# Designing a minibinder against an FAD-binding FR-type domain

Target sequence: MFVEGEAGAPPRIVQRPYSVASPPAVAGSDGYEMYVRLVEGGLFTPLLWRLPLGHRMRMIGPKGKFTLEPDDDRTHLYISSGTGNAPFVAMMRQLLVDGAPRRTIFLNGVSYERDLGYRELIEGWERDGGYPVTFIPTVSRPTAPENEGWTGRTGRVESIVAPVLDELSLTPADTIAYICGNPDMIIAAEETLLARGFREEQVKKELYWPKGKEPGGPGGTE

Starting binder: MPRFAFVRHRARRNDDDDEYDVVIVGVVRNDDGMILRVVLDDDDDDDGYVVVLPGNIATLIID

Predicted structure:
Amino acid sequence: MFVEGEAGAPPRIVQRPYSVASPPAVAGSDGYEMYVRLVEGGLFTPLLWRLPLGHRMRMIGPKGKFTLEPDDDRTHLYISSGTGNAPFVAMMRQLLVDGAPRRTIFLNGVSYERDLGYRELIEGWERDGGYPVTFIPTVSRPTAPENEGWTGRTGRVESIVAPVLDELSLTPADTIAYICGNPDMIIAAEETLLARGFREEQVKKELYWPKGKEPGGPGGTE
Amino acid sequence: MPRFAFVRHRARRNDDDDEYDVVIVGVVRNDDGMILRVVLDDDDDDDGYVVVLPGNIATLIID
Repeated sequence: MFVEGEAGAPPRIVQRPYSVASPPAVAGSDGYEMYVRLVEGGLFTPLLWRLPLGHRMRMIGPKGKFTLEPDDDRTHLYISSGTGNAPFVAMMRQLLVDGAPRRTIFLNGVSYERDLGYRELIEGWERDGGYPVTFIPTVSRPTAPENEGWTGRTGRVESIVAPVLDELSLTPADTIAYICGNPDMIIAAEETLLARGFREEQVKKELYWPKGKEPGGPGGTE
Repeated sequence: MPRFAFVRHRARRNDDDDEYDVVIVGVVRNDDGMILRVVLDDDDDDDGYVVVLPGNIATLIID
């Protein structure tokens, strides 16, 4: 039997970056949490899906600076697509650990209702009443069978940014925005914010790998 | 999650000395998504160190 040629095994080491959803700098944390989307036919996520509890692997990092701005008490507007909400879960968890919650708005766009990652957690924060959290999910395929029964917002998340600013009375003077997800969404959401008078330094972005250069990154897939 | 132990671990060889061994301790799946939880490998559990690792991106490696 040829060891490197075992059926179903990868030919070599595979690796992929993921956004951390656990707080980035918390004493008392004993691990890391990541939100991963299965990519059928990919090299990494199908392997990951088969690994059992207790399996050992290697991890590099965490690294990167898409984290809360220190001492910023403005309303935090989190705009995400797909798994791009993971860093915002981490940011909210950090605010709670620090005892410094802020008015926080989660705008999350997905194709299908079932794709709303961390939905129960974010809805719990909103319901708790002790946390000033508003959750505004939107589905971009409202007529798909997978969205039967959905009564929330529809459309891509970037298309609801301007209406949400108006409905919640969010202004450039009182709001900092963070955007994470696919590149087209990031570009469009930023353009909308800038057109509303936001300055570039108050619009933070996590740009994952450009299409055709790398497999997925934060909020991305393979 | 009732996992409160912190472990020291050593960097693995690469061009970056922040590589760590980790163990899968939690998996929650929905149709196309997974919340994966890992902890630092605690081979030497008498170290007792608190590991604080800032950052928002972790790269997982499958051998």

The target is an FAD-binding FR-type domain-containing protein, or one domain of it, from unclassified Chloroflexota. The 63-residue binder pairs three strands with its backbone: strand 1 along target Gly54 to Gly61, strand 2 along Tyr32 to Val36, and strand 3 between Val14 to Tyr18 and Arg58 to Lys63.

All structures and binding effects here are predicted, not measured. Each round modifies the parent, meaning the best design so far.

## The paired strands

Problem 1: Is complex formation favoured or disfavoured by F4Y/F6Y/L36V/I57H?

Solution: Disfavoured, by prediction, so the parent stays. In the parent, binder Leu36 rests against target Leu48, Ile57 against target Pro17 and Phe6 against target Ser29, while Phe4 has no lasting contact. The variant cannot be placed reliably. The shorter valine may fall short of Leu48, but no substitution is tested alone.

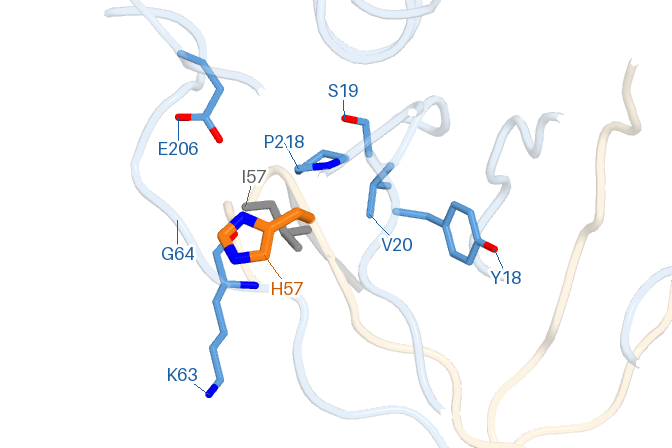
I57H, with the old side chain gray, the new one orange, and target residues including Tyr18, Lys63 and Glu206 blue. Dashes in these pictures mark polar contacts in a single prediction; the description keeps to bonds found in a majority of the models.

Problem 2: What effect does I24M/G26I/L40I/V52F have on affinity?

Solution: Predicted affinity decreases, and no dependable bound arrangement emerges. In the parent, Ile24 nestles among target Leu51, Leu53 and Met57, and Gly26 grazes Leu53. Binder Leu40 and Val52 meet target Tyr32 and Ala25. All four replacements are hydrophobic, so size or shape is the likelier difficulty.

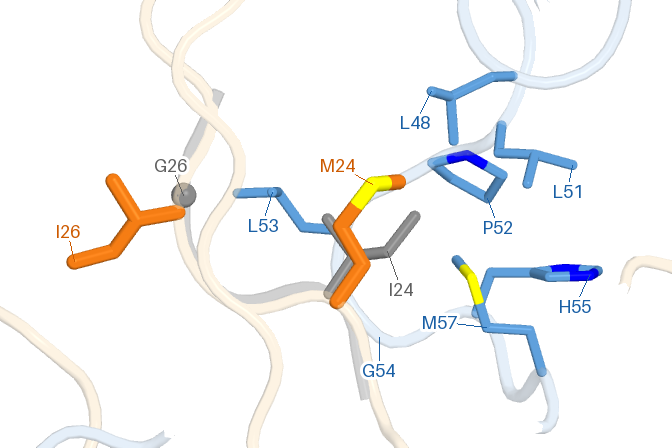
I24M/G26I beside target Leu51, Leu53 and Met57.

Problem 3: Would R12K/R29Q/I57H/I61V bind more weakly than the parent, or more strongly?

Solution: More weakly, the prediction suggests. The parent's Arg29 hydrogen-bonds to the backbone of target Trp49, and its Ile61 lies against target Gln15, Arg58 and Ile60. Shortening either could cost contact, but the variant's placement is too uncertain to identify a cause.

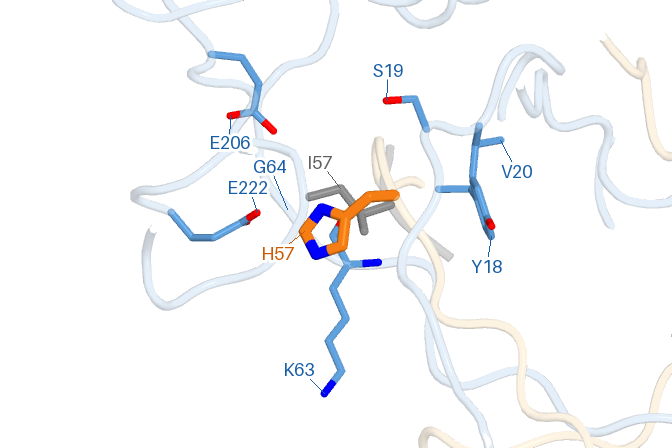
I57H near target Tyr18, Lys63 and Glu206.

Problem 4: If you try Y20G/L36Q, what would you anticipate for binding?

Solution: A predicted decline, with no convincing complex. The parent's Tyr20 pairs with the backbone of target Met59, and flexible glycine may loosen that strand. Glutamine at binder position 36 would also put a polar amide beside hydrophobic target Leu48.

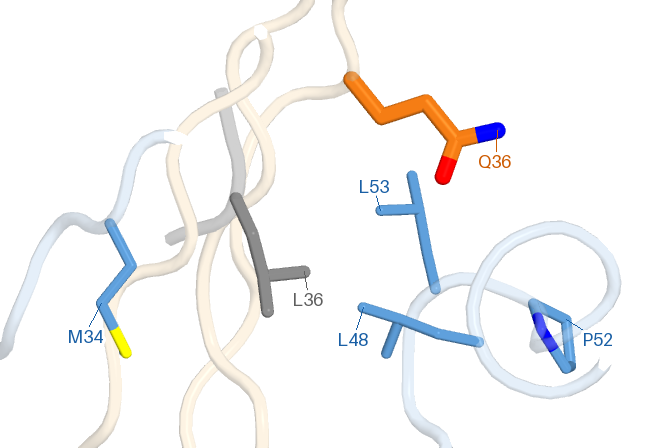
L36Q, laid onto the parent's pose, near target Met34 and Leu48.

## The loops, chain ends and charged rim

Problem 5: What is your best estimate: does R3K/D63S strengthen, weaken or preserve binding?

Solution: It preserves predicted binding, and the parent is retained. Binder position 3 stays free of steady contacts. Ser63 gives up the aspartate's salt bridge to target Arg58, but binder Asp21 forms one instead, which may compensate.

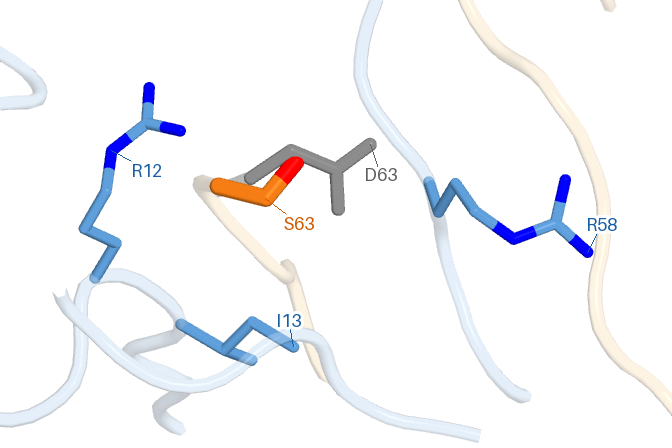
D63S with target Arg12, Ile13 and Arg58.

Problem 6: Does G33H/V39P favour or disfavour the complex?

Solution: The complex is predicted to be disfavoured, and its geometry is unresolved. The parent's Gly33 brushes target Tyr35 to Arg37, and its Val39 meets target Asp30. Proline lacks a backbone NH and fits strands poorly, so it plausibly disrupts strand 2.

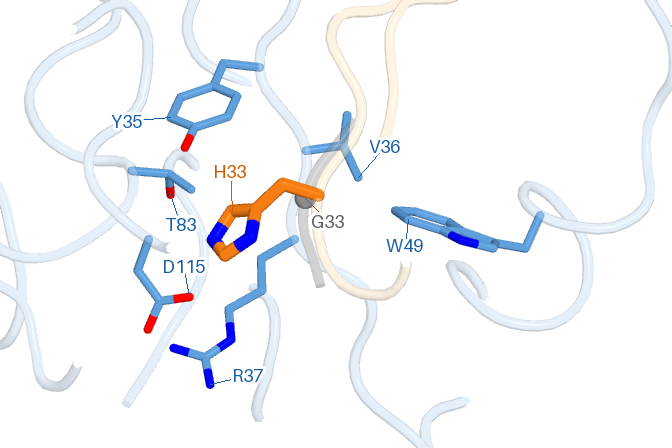
G33H beside target Tyr35, Arg37 and Asp115.

Problem 7: How does R3K/I24F/V50T/I62W affect affinity?

Solution: Computed affinity falls, with no clear binding mode. In the parent, Ile62 sits among target Val14, Phe44, Leu47, Leu48 and Leu51, and Ile24 fills an adjoining hydrophobic patch. Large aromatic rings may overfill both. Binder Arg3 and Val50 have no steady contacts to lose.

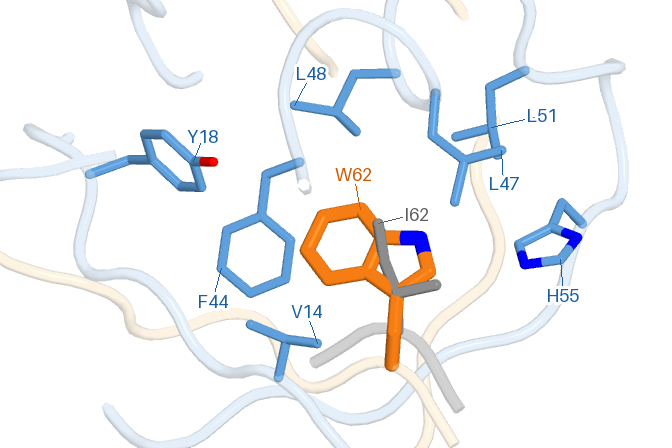
I62W among target Val14, Phe44, Leu47, Leu48 and Leu51.

Problem 8: Would R12F/E19K bind more weakly or more strongly than the parent?

Solution: Probably neither; the predictions are roughly equal, and the parent stays. Binder Lys19 loses the glutamate's salt bridge to target Arg58 but still leans on target Ile60, while position 12 remains unengaged. That bridge appears dispensable.

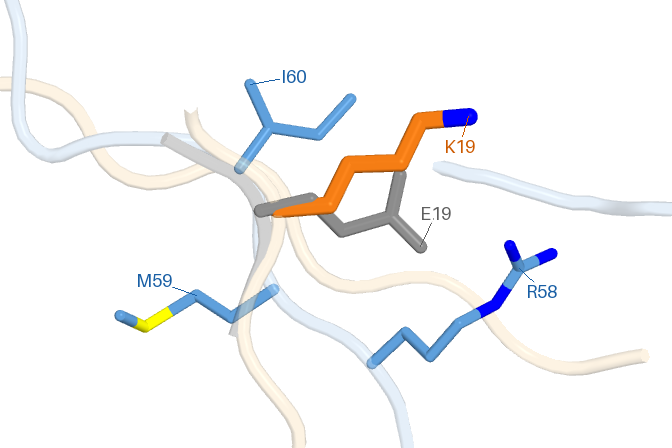
E19K beside target Arg58, Met59 and Ile60.

Problem 9: What would you expect for binding from R3A/L36N/D41N/D43S?

Solution: A decline is predicted, and the variant finds no trustworthy fit. The parent's Asp41 and Asp43 both form salt bridges with target Arg56, which neutral replacements cannot do. Binder Asn36 is also a poor partner for target Leu48. Either loss could matter.

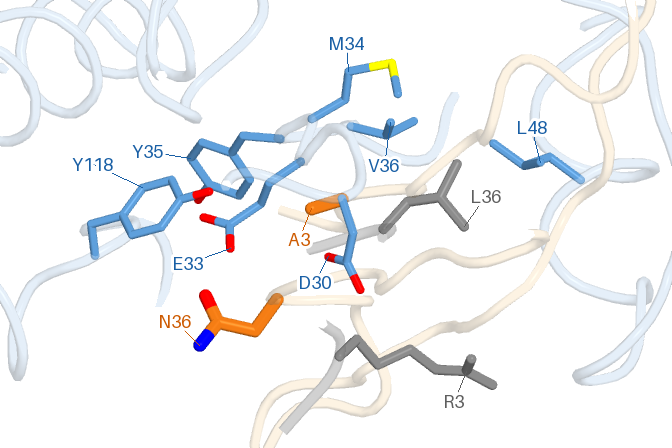
L36N/R3A, laid onto the parent's pose, with target Asp30, Met34 and Leu48.

Problem 10: Do you estimate that V50M/G55I strengthens, weakens or preserves binding?

Solution: It weakens binding in the prediction, leaving the bound structure uncertain. The parent's Val50 makes no steady contact, but its Gly55 passes close to target Pro62, Lys63 and Gly64. Branched isoleucine may crowd this spot or resist the loop's bend.

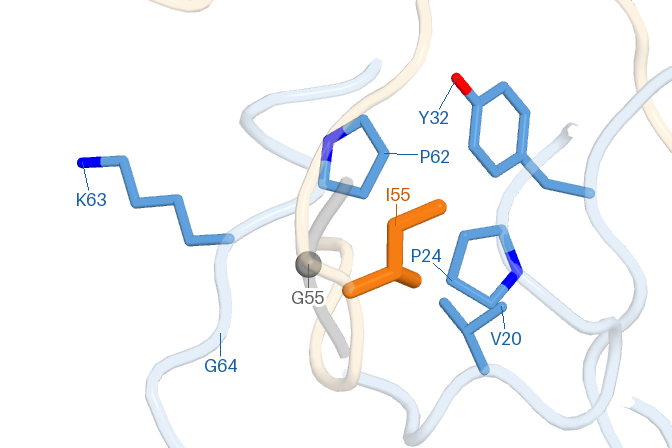
G55I near target Pro62, Lys63 and Gly64.

## Strands 2 and 3 and the loop between them

Problem 11: Is complex formation favoured or disfavoured by D16E/A58V?

Solution: Favoured, by prediction, and this becomes the parent. Binder Val58 keeps alanine's backbone bond to target Tyr18 and contact with Met59, and also reaches target Val20. Binder Glu16 only skims target Ile60 and Lys63. Better hydrophobic filling at position 58 is the likelier explanation, though it is not isolated.

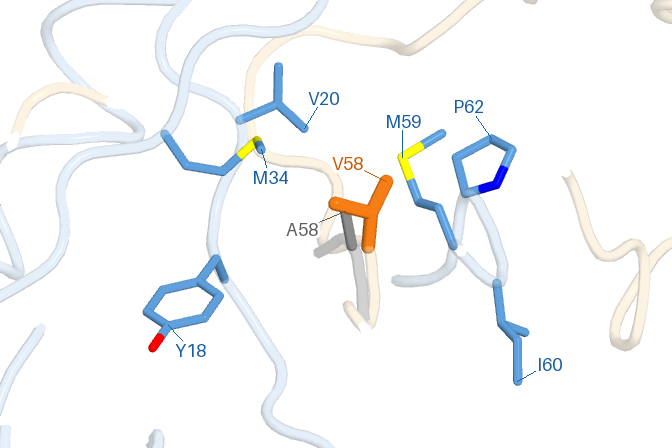
A58V among target Tyr18, Val20 and Met59.

Problem 12: What does M34K/I35R/P54D/V58A do to affinity?

Solution: Predicted affinity drops sharply, and no credible complex remains. In the parent, binder Met34 contacts target Leu48 and Trp49, Ile35 meets target Glu33 and Tyr118, and Pro54 meets target Ala90, Met91 and Gln94. Placing charges on these partly hydrophobic surfaces is probably costly, and V58A removes the bulk that reaches target Val20.

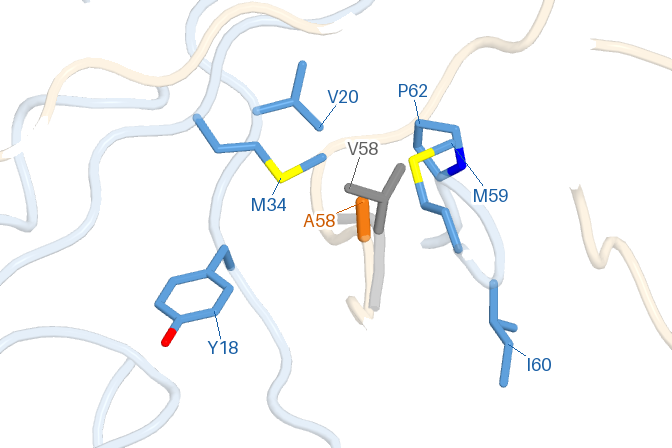
V58A among target Tyr18, Val20 and Met59.

Problem 13: Would F4Y/V50I be a weaker binder than the parent, or a stronger one?

Solution: Probably neither; modelled binding is similar, so the pair is not kept. Binder Tyr4 now settles against target Pro24 and Gln94, and Ile50 adds packing with target Tyr32 and Pro62. The contacts do not explain why this brings no gain.

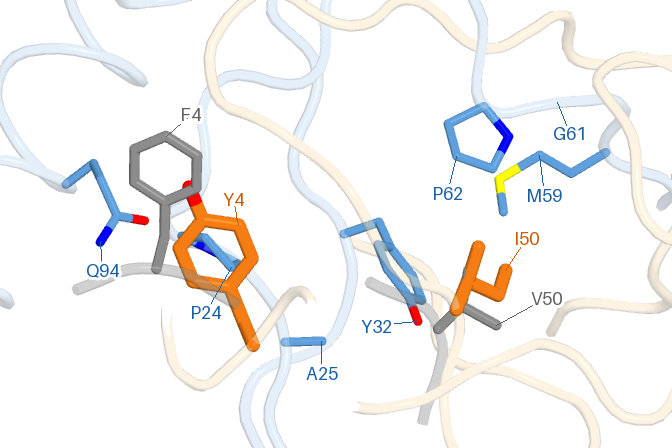
V50I/F4Y with target Pro24, Tyr32, Pro62 and Gln94.

Problem 14: If you try G33H/D63S, what outcome would you anticipate?

Solution: A predicted improvement, and both substitutions carry forward. Where glycine hardly reaches the target, binder His33 lies against target Tyr35, Arg37 and Asp115. Binder Asp32 switches its salt bridge from target Arg37 to Arg114, and Ser63 again loses the bridge to target Arg58. Since D63S changes little in round 5, histidine is the likelier contributor, which also points to proline in round 6.

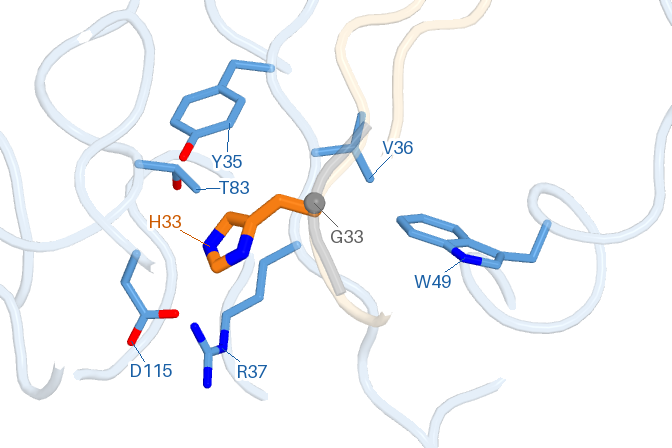
G33H with target Tyr35, Arg37, Trp49 and Asp115.

Problem 15: By your estimate, does V39R/D41A/N56A/I57H strengthen, weaken or preserve binding?

Solution: It strengthens predicted binding and gives the new parent. Binder His57 trades isoleucine's packing with target Pro17 and Tyr18 for contact with Lys63 and Pro218, adding hydrogen bonds to target Glu206 and the Lys63 backbone. Binder Ala56 pairs with the backbone of target Val20 and Phe66, and Arg39 bonds to that of target Ser29. Binder Asp43 takes over Asp41's bridge to target Arg56. Credit cannot be divided, and rounds 1 and 3 show that I57H does not guarantee a gain.

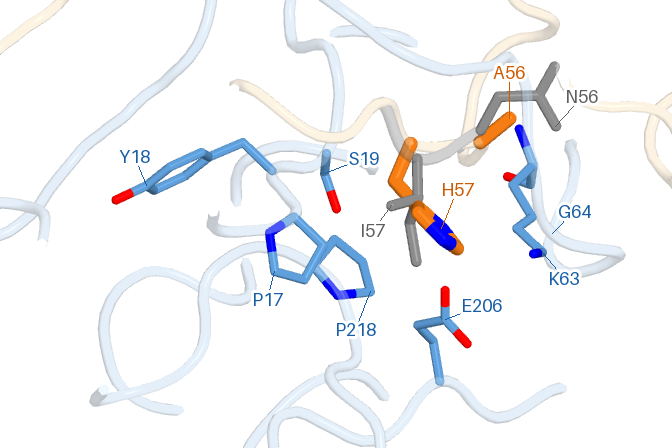
I57H/N56A near target Pro17, Lys63, Glu206 and Pro218.

## Strands 1 and 2 and their flanking loops

Problem 16: Does F6Y/D32E favour or disfavour complex formation?

Solution: Neither, by prediction, and the parent stands. Binder position 6 has no steady contact either way. Like aspartate, binder Glu32 bonds to the backbone of target Leu38 and bridges to Arg114, while remaining near the like charge of target Asp115.

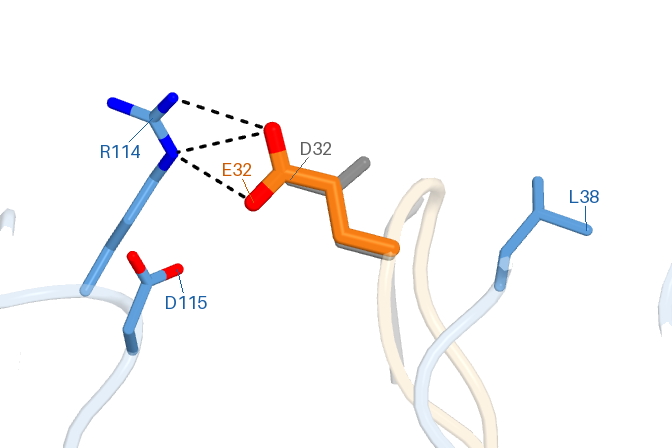
D32E beside target Leu38, Arg114 and Asp115.

Problem 17: How does affinity respond to E19L/L36Y/V38F/L53I?

Solution: Modelled affinity decreases. Binder Tyr36 reaches target Val36 and the Leu48 backbone, but binder Met34 loses its hold on Leu48. Binder Phe38 shifts its packing from target Tyr32 to Met57, Leu19 loses the bridge to target Arg58, and Ile53 still meets target Thr67. The two rings may disturb the fit of strand 2.

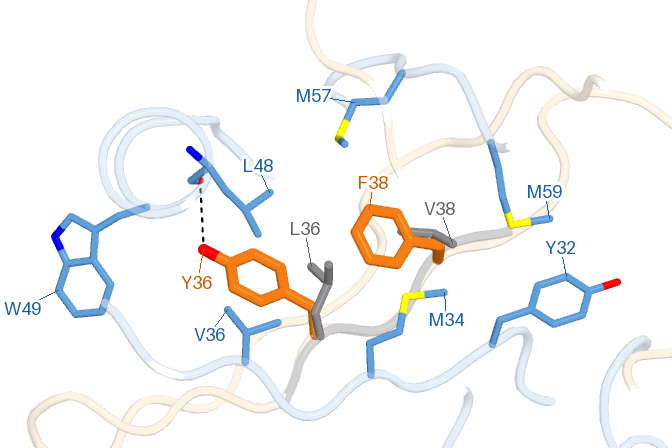
L36Y/V38F among target Tyr32, Met34, Leu48 and Met57.

Problem 18: Would E19D/V52E bind more weakly than the parent, or more strongly?

Solution: More weakly, according to the prediction. Binder Asp19 keeps the bridge to target Arg58 but loses packing with Arg58 and Ile60. Binder Glu52 retains target Pro62 but loses valine's contacts with Val20 and Tyr32. A charge probably suits that hydrophobic patch poorly.

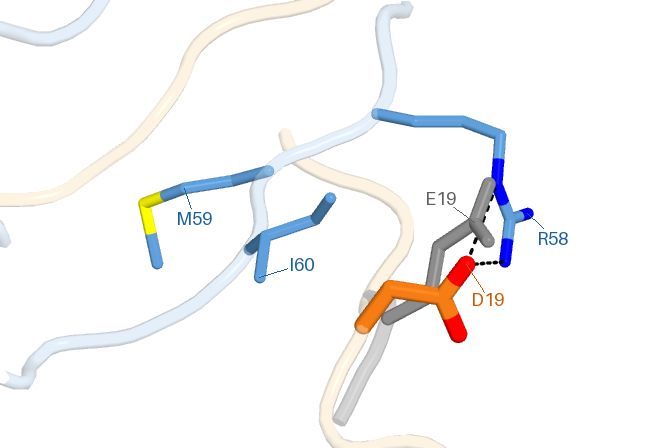
E19D beside target Arg58, Met59 and Ile60.

## The whole interface

The best design comes from round 15 and is predicted to bind far better than the start. It carries D16E/G33H/V39R/D41A/N56A/I57H/A58V/D63S.

Final binder: MPRFAFVRHRARRNDEDDEYDVVIVGVVRNDDHMILRVRLADDDDDDGYVVVLPGAHVTLIIS

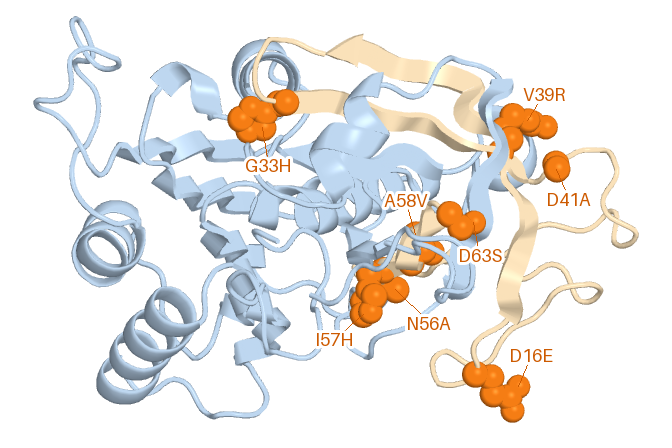
The final complex, with the target pale blue, the binder pale orange and side chains that differ from the start as orange spheres.

The predictions favour three backbone-paired strands with moderately sized hydrophobic side chains. Binder Ile24, Met34, Leu36, Val38, Leu60 and Ile62 cover the surface around target Met34, Phe44, Leu48, Leu51 and Met57, while valines at binder positions 52 and 58 meet target Val20. Histidines at binder positions 33 and 57 appear to suit the polar edges near target Asp115 and Glu206, although each arrives with other substitutions. Individual salt bridges to target Arg58 seem to matter less.

Because substitutions come in groups, the cautions are inferences. The predictions favour keeping aromatic rings out of binder positions 24, 36, 38 and 62, polar side chains out of 36, and charges out of 34, 35, 52 and 54. They also favour leaving Gly55 small and avoiding new glycine or proline within the strands.